# Side-chain replacements in a minibinder against a SWIM-type domain

## The starting design

The starting design was a helical minibinder of 69 residues, modelled against a SWIM-type domain-containing protein from Methanobacteriaceae.

Target sequence: MASRIIEGYKLYKNNDVIIEHYEPDHVIFKVKNNKNTDYYIVSMIYGYWNCDCADYQFRNQRNPGSFYCKHLQAAQFKLHDLLENKKEGNS

Starting binder sequence: HLLSAAEARRIAIAQRTILYLINDLRRKYRGASEREIARLMRRFRRRNPYLSREVRSVLNAVIRFFANS

The two are predicted to dock like this:
């Protein structure tokens, strides 16, 4: 059960999470799959999280937002870093 | 091996709780090593003896992982 948090953390530490787009309340990440051949898209839009992987989509059919896949958790670790370091004047 | 909806919800809450704990510790103790985070999570466990089975299980697994990193 805890393996998704652990696997998400490993993805984050391995730099497998890429910020594709960042605005307040609209963030897009690309997260490597287990085979390192493609990326899953993770989004946070006005506080609503989504991942296009099968694990997230299947488990959230009955209770949207009730389950976090490893890709989504990896993105949340990365977002934490971004928010802690976001003071920059390139807007 | 399918989980009931109630079990899936309890597991999801537990995962979210521990994710929050990890990031709260990282915010409060900037630069803490994984071993230091494991120590702080053990302290959290001691201070919260009535955690649900699911939360305690996730917490224990994450502590072991960070302690062995």
């Amino acid at each position: 059960m805890a393996s998704r948090i652990i696997e998400g953390y490993k993805l984050y530490k391995n730099n497998d999470v890429i910020i594709e787009h960042y605005e307040p309340d609209h963030v897009i990440f690309k997260v490597k799959n287990n085979k390192n051949t493609d990326y899953y898209i993770v989004s946070m839009i006005y506080g609503y999280w989504n991942c296009d992987c099968a694990d997230y989509q299947f488990r959230n059919q009955r209770n949207p937002g009730s389950f976090y896949c490893k890709h989504l958790q990896a993105a949340q670790f990365k977002l934490h870093d971004l928010l802690e370091n976001k003071k920059e004047g390139n807007s | 091996h399918l989980l009931s909806a109630a079990e899936a919800r309890r597991i999801a809450i537990a995962q979210r709780t521990i994710l929050y704990l990890i990031n709260d510790l990282r915010r409060k103790y900037r630069g803490a090593s994984e071993r230091e985070i494991a120590r702080l999570m053990r302290r959290f466990r001691r201070r919260n003896p009535y955690l649900s089975r699911e939360v305690r299980s996730v917490l224990n697994a994450v502590i072991r992982f960070f302690a062995n990193s």

All structures and outcomes described here were computed predictions, and none was tested experimentally.

The binder's first helix supplied most of the interface. Its I11 and Q15 met target M1, I18 lay against target I5, and R16 against the target's loop residue Y68. Binder L19, I22 and N23 gathered around target F77, while R26 reached target Y12 and D81. From the second helix, E34 hydrogen-bonded to target Y9. From the third, V58 touched target A2, and F65 and F66 both leaned on Y9.

Each candidate was made from, and compared with, the best design so far, called the reference.

## L to I at position 19

Once L to I at position 19 was introduced, predicted binding became weaker. The leucine, in the first helix, had rested on target Y68, Q76 and F77, whereas the candidate could not be placed reliably. Isoleucine branches closer to the backbone and may have fitted less well in this setting. The reference was unchanged.

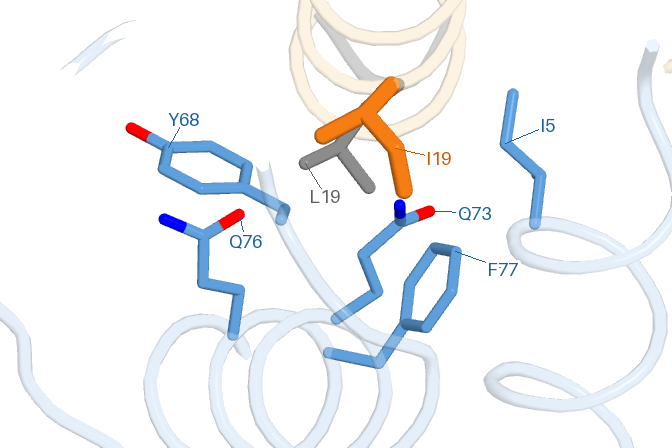
L to I at position 19, with the old side chain in gray, the new one in orange, and target I5, Y68, Q73, Q76 and F77 in blue. Only one of the repeated predictions is pictured each time, with dashes for its possible hydrogen bonds; the description keeps to bonds found in a majority of the models.

## I to L at position 22, N to K at 23, A to E at 61

With I to L at position 22, N to K at position 23 and A to E at position 61 on the binder, predicted binding went down. I22 had touched target F77, N23 had touched F77 and H80, and A61, in the third helix, had grazed target A2 and I6. No dependable arrangement emerged, and the effects of the new charges and the altered branching could not be separated.

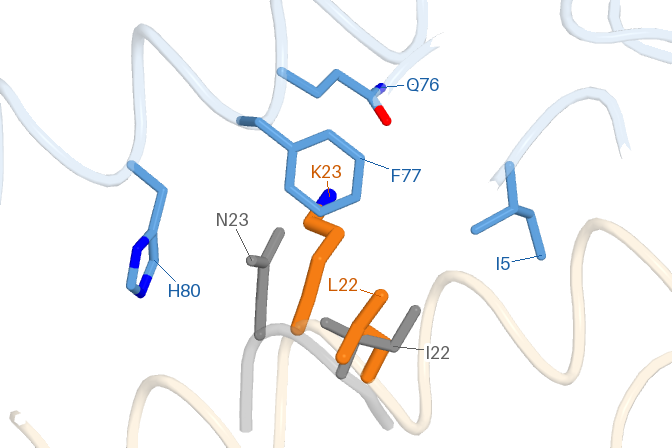
N to K at position 23 and I to L at position 22, beside target I5, Q76, F77 and H80.

## N to S at position 23

The effect of N to S at position 23 was a reduction in predicted binding. The shorter serine may have covered less of target F77 and H80 than asparagine had, although the modelled complex was too uncertain to show this.

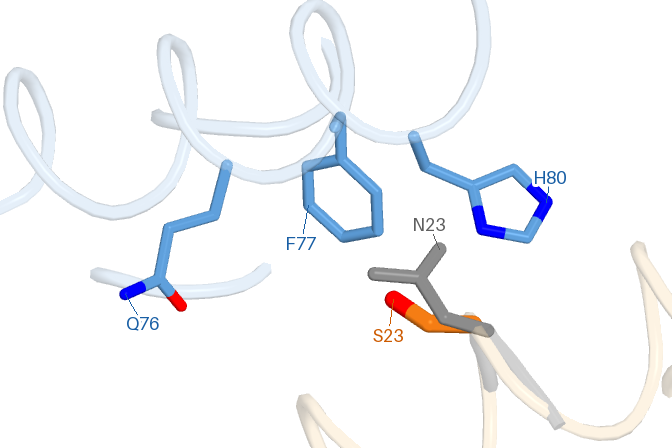
N to S at position 23, laid onto the earlier design's pose, with target Q76, F77 and H80.

## R to M at position 26

R to M at position 26 amounted to a predicted setback. This first-helix arginine had lain against target Y12, hydrogen-bonded to it and formed a salt bridge with target D81. Methionine, long but uncharged, could not be expected to reproduce the polar interactions, and its own placement was unresolved. The starting design remained the reference.

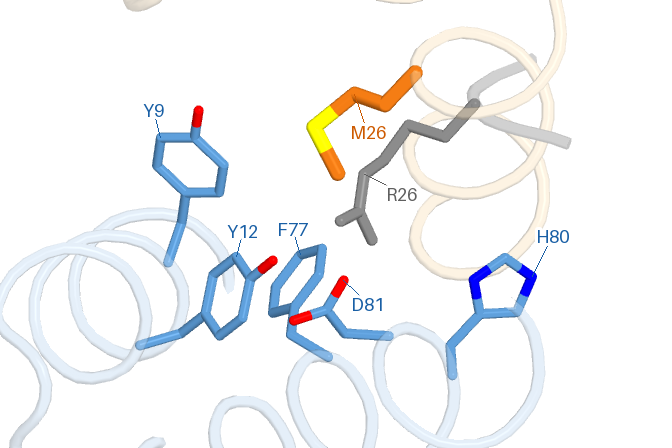
R to M at position 26, with target Y9, Y12, F77, H80 and D81.

## Q to E at position 15

Against the reference, Q to E at position 15 was predicted to be better. Glutamine had hydrogen-bonded to the backbone of target M1; glutamate instead lay against target R4 and I5 and formed a salt bridge with R4. Pairing opposite charges at almost no change in size plausibly explained the gain. Elsewhere, binder E34 gained a salt bridge with target K13, R26 met target H80, and V62 met target I5. This candidate became the reference.

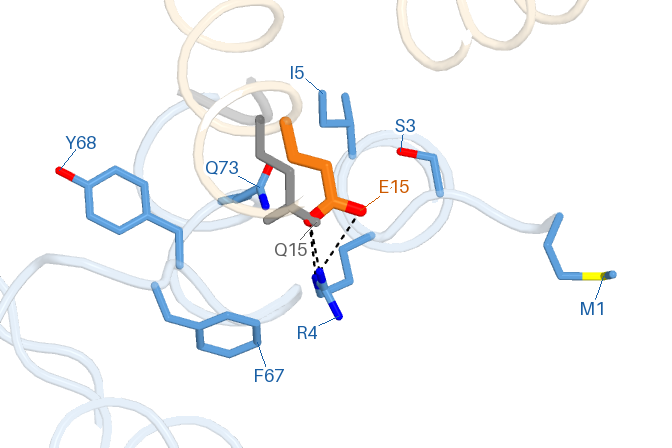
Q to E at position 15, among target residues including M1, R4, I5 and Q73.

## L to I at position 19, alongside E15

When L to I at position 19 was introduced into the new reference, the binder was predicted to hold less tightly. Isoleucine kept target Q73 and F77 but exchanged Y68 and Q76 for I5. Binder E15 gained a hydrogen bond to Q73, yet R16 lost its bond to the backbone of target G65, R26 left target H80, and R30 lost a salt bridge with target E84. These losses apparently outweighed the gains, and the candidate was set aside.

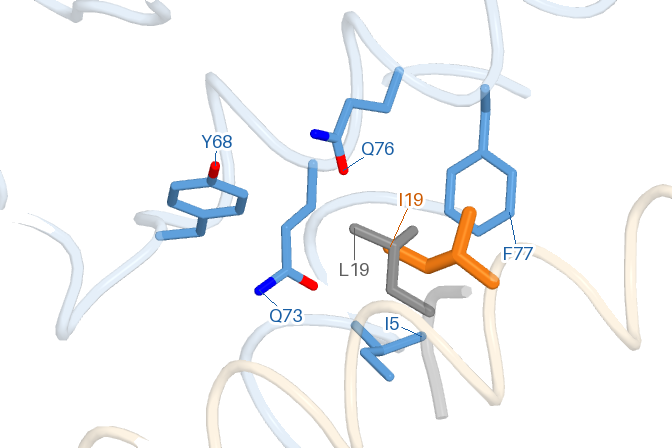
L to I at position 19, with target I5, Y68, Q73, Q76 and F77.

## I to L at position 11, I to F at 18, Y to M at 20

With I to L at position 11, I to F at position 18 and Y to M at position 20, all in the first helix, predicted binding fell sharply. I11 had only brushed target R4, I18 had rested on target I5, and Y20 had hydrogen-bonded to target Y68. Crowding by phenylalanine or loss of the tyrosine hydroxyl could have contributed, but no trustworthy pose was obtained and no replacement was isolated.

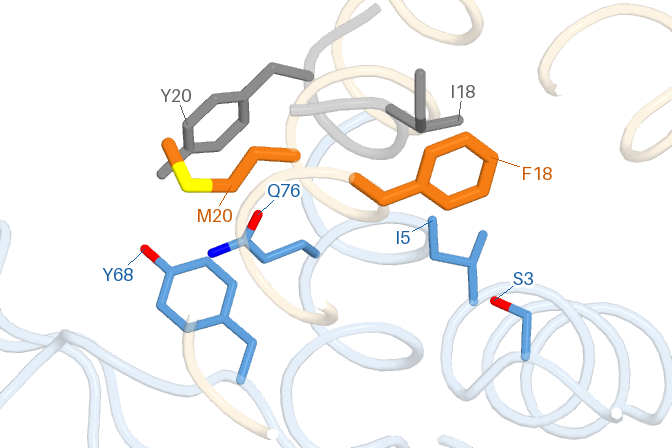
I to F at position 18 and Y to M at position 20, laid onto the earlier design's pose, with target S3, I5, Y68 and Q76.

## A to L at position 12, L to I at 19, N to S at 23

The joint effect of A to L at position 12, L to I at position 19 and N to S at position 23 was an improvement in predicted binding. A12, in the first helix, had scarcely reached the target's loop, whereas leucine lay across its S66, F67 and Y68. I19 exchanged target Y68 for I5 while keeping Q73, Q76 and F77, and S23 kept target H80 but not F77.

The binder also shifted. Its A8 met target S66, Y20 met H80, and E15 hydrogen-bonded to Q73, while R16 left target G65 and Y68, and R26 left H80. Since I19 and S23 had each been unfavorable alone, L12 was a plausible source of the gain, but the new pose may also have suited them better. All three were carried forward.

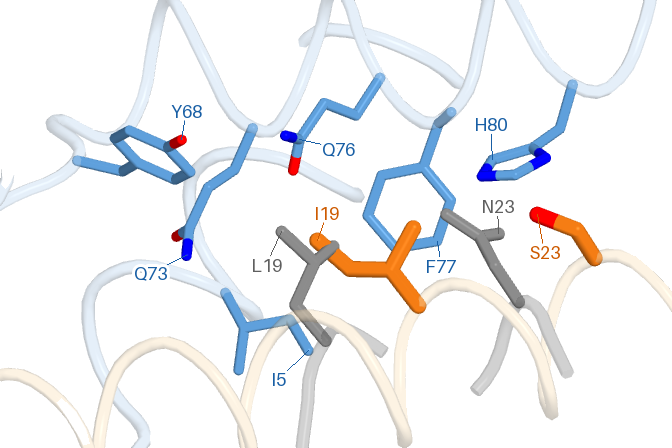
L to I at position 19 and N to S at position 23, with target I5, Y68, Q73, Q76, F77 and H80.

## E to D at position 34

E to D at position 34 was a setback for predicted binding. Glutamate had reached from the second helix to lie against target Y9 and hydrogen-bond to it. Aspartate, a methylene shorter, formed a salt bridge with target K13 instead, suggesting that charge alone could not make up for reaching Y9.

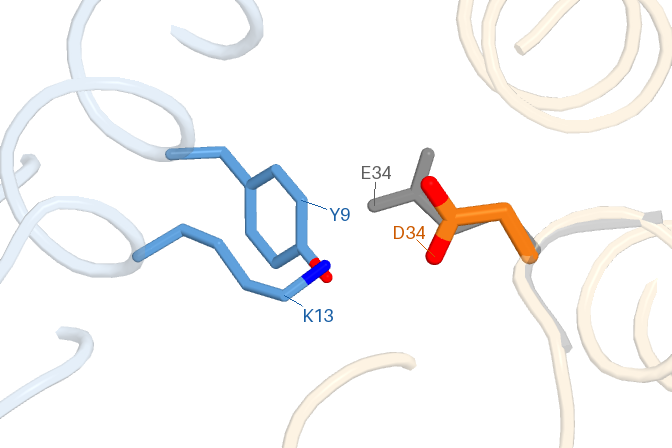
E to D at position 34, with target Y9 and K13.

## E to I at position 34

Compared with the reference, E to I at position 34 was predicted to be far worse. The complex could not be modelled with confidence, but a branched hydrocarbon could not have supplied the hydrogen bond to target Y9. Both replacements thus pointed to a need for length and a polar tip, and glutamate stayed.

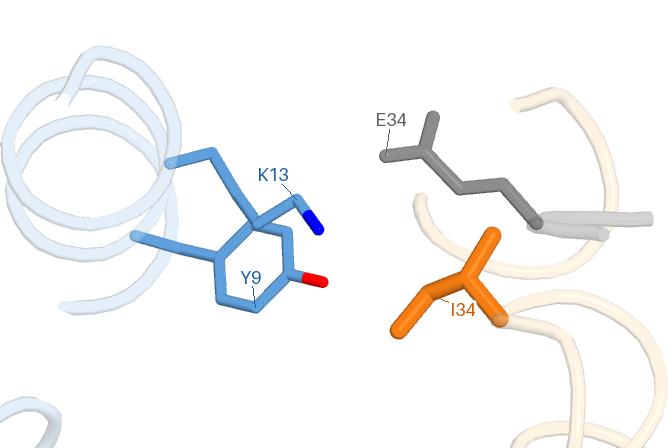
E to I at position 34, with target Y9 and K13.

## L to Y at position 12

Once L to Y at position 12 was introduced, predicted binding became much weaker. Leucine had spanned target S66, F67 and Y68; tyrosine retained only Y68, and binder I19 lost target Q76. The large, rigid ring probably could not settle against the loop as leucine had, and L12 was kept.

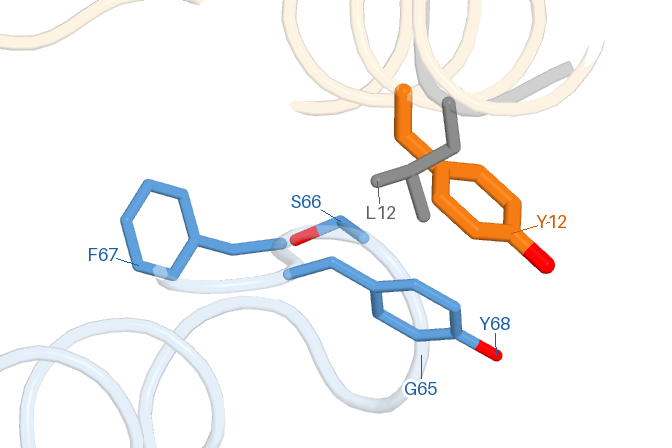
L to Y at position 12, with target G65, S66, F67 and Y68.

## A to Q at position 61

With A to Q at position 61 on the binder, predicted binding went up. Alanine had made only glancing contact with target A2 and I6, whereas glutamine rested against A2. Binder F66 also gained target I6, and R26 settled on target Y12. The longer side chain may have helped seat the third helix. This candidate became the reference.

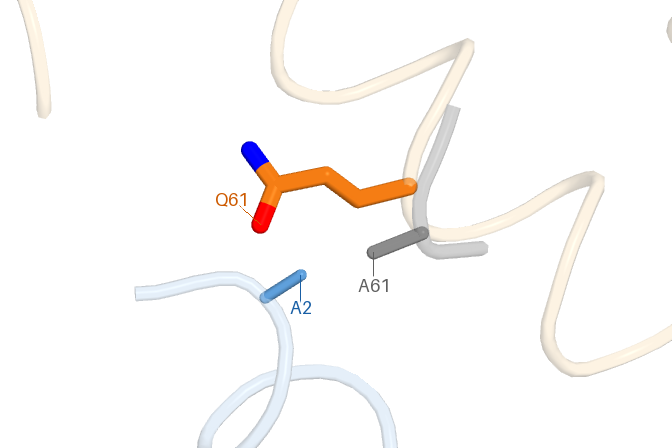
A to Q at position 61, with target A2.

## E to M at position 15

The effect of E to M at position 15 was a large reduction in predicted binding. Methionine touched target M1 and I5 but gave up the salt bridge with R4 and the hydrogen bond to Q73. Binder R26 also lost its packing against target Y12, though R27 gained a hydrogen bond to target N85. As glutamate had outperformed glutamine too, its charge seemed important, and it was retained.

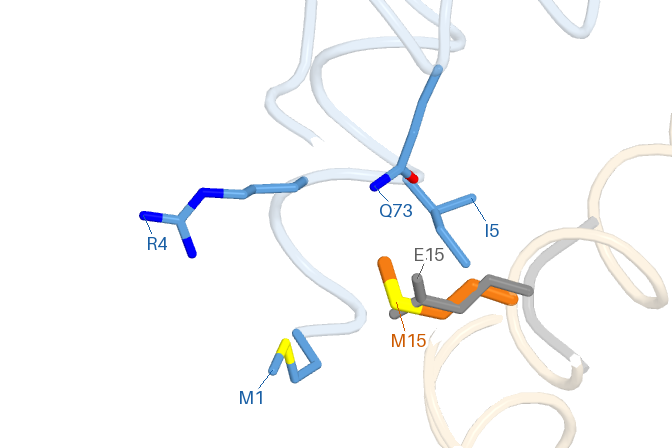
E to M at position 15, with target M1, R4, I5 and Q73.

## R to Q at position 16

R to Q at position 16 amounted to a predicted improvement. In the reference, this first-helix arginine only skimmed target Q76. Glutamine hydrogen-bonded to Q76 and lay against target Y68, so the shorter, neutral amide appeared better matched to the site. Binder S23 and R26 gained hydrogen bonds to target H80 and Y12, respectively, and I18 met target I5. Contacts lapsed between binder A8 and target S66, I19 and Q76, and I22 and Y9. The replacement was carried forward.

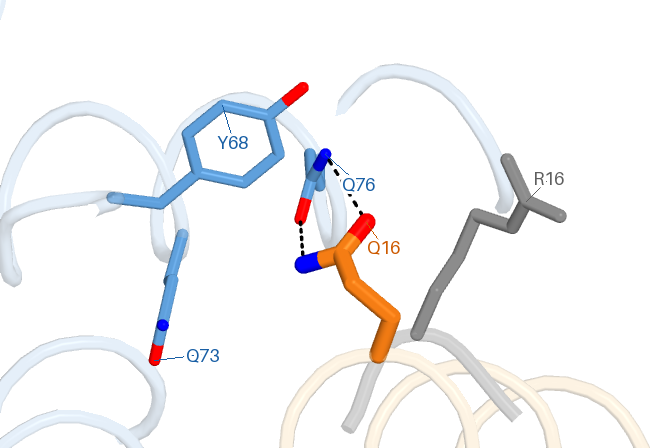
R to Q at position 16, with target Y68, Q73 and Q76.

## A to G at position 8

Against the reference, A to G at position 8 was predicted to be roughly equivalent. Both residues, early in the first helix, merely brushed target S66, suggesting that the methyl group added little to the interface. Alanine was kept.

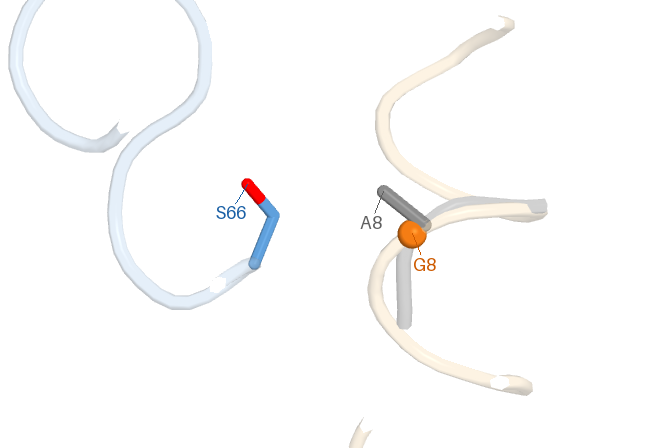
A to G at position 8, with target S66.

## R to N at position 26

Once R to N at position 26 was introduced, predicted binding was neither clearly tighter nor weaker. Arginine had contacted and hydrogen-bonded to target Y12, but lay near the like-charged target K13. Asparagine only grazed target Y9, against which binder I22 gained packing and E34 lost it. Relief of repulsion may have offset the lost contacts. The earlier setback with methionine had come in a different setting, where R26 paired with target D81. The reference stood.

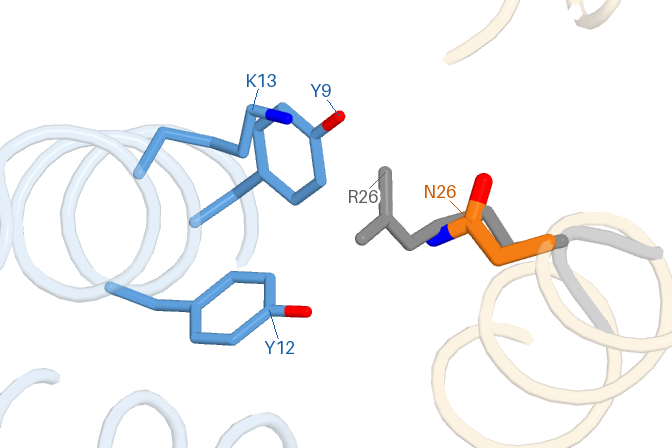
R to N at position 26, with target Y9, Y12 and K13.

## Q to L at position 61

With Q to L at position 61 on the binder, predicted binding stayed about level. Glutamine had touched target A2 and hydrogen-bonded to its backbone; leucine lay on target S3 and I6 instead. Binder E15 moved its packing from target I5 to R4, V58 met I5, R30 formed a salt bridge with target E88, and S23 lost its hydrogen bond to target H80. The exchanges seemed to balance, and glutamine remained.

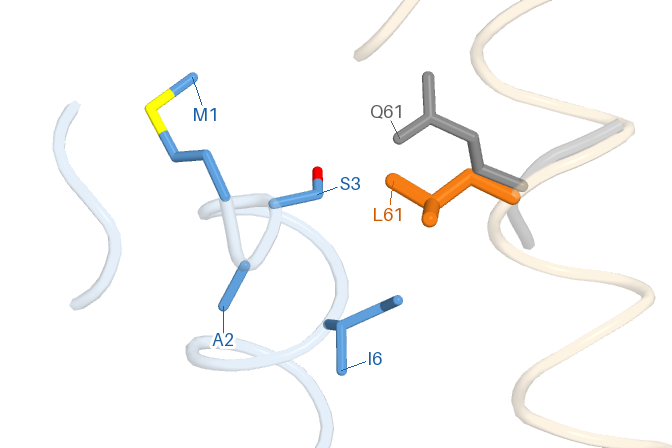
Q to L at position 61, with target M1, A2, S3 and I6.

## L to Y at position 12, I to R at 19, S to K at 23

The combined effect of L to Y at position 12, I to R at position 19 and S to K at position 23 was a steep reduction in predicted binding. L12 had covered target S66 and Y68, I19 had sat among target I5, Q73 and F77, and S23 had hydrogen-bonded to target H80. The candidate had no reliable placement. Tyrosine had already been costly alone, and long cationic side chains near F77 may have added to the penalty, though their share was unknown.

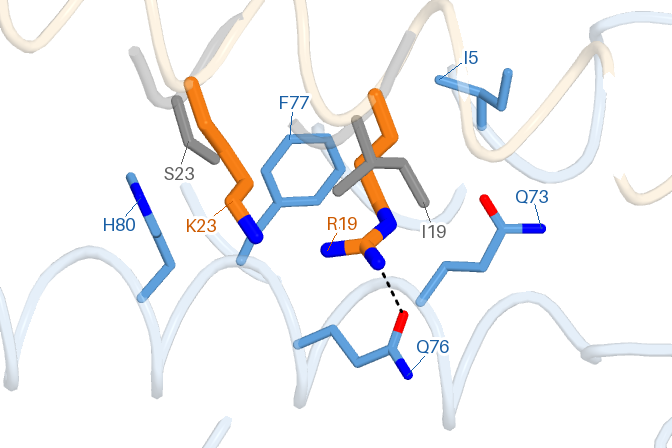
I to R at position 19 and S to K at position 23, with target I5, Q73, Q76, F77 and H80.

## The resulting design

The best design was the candidate that introduced R to Q at position 16. It also carried A to L at position 12, Q to E at 15, L to I at 19, N to S at 23 and A to Q at 61. It was predicted to bind far better than the start, through a confidently modelled interface.

Final binder sequence: HLLSAAEARRILIAEQTIIYLISDLRRKYRGASEREIARLMRRFRRRNPYLSREVRSVLNQVIRFFANS

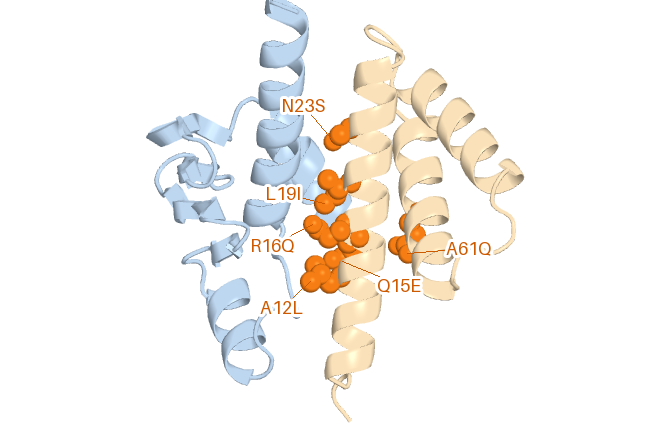
The whole final complex, with the target in pale blue, the binder in pale orange, and side chains that differ from the start as orange spheres.

## What the target asked of a binder

The predictions favored a first helix that combined aliphatic packing with well-placed polar groups: leucine at position 12 against the target's S66 to Y68 loop, glutamate at 15 for target R4 and Q73, and glutamine at 16 for target Y68 and Q76. Binder I18, I19 and I22 covered target I5 and F77, with S23 beside target H80, although I19 and S23 were favored only when introduced together with L12.

Beyond that helix, the models preferred glutamate at position 34 to reach target Y9, which also contacted the unvaried binder residues F65 and F66. Position 61 did better with glutamine than alanine, and leucine served about equally. Position 8 tolerated glycine, and position 26 tolerated asparagine in the final setting.

The predictions argued against tyrosine at position 12, removal of the charge at 15, and a shorter or nonpolar side chain at 34. Positive charges at 19 or 23 and phenylalanine at 18 also looked unfavorable, though that evidence came only from combined replacements.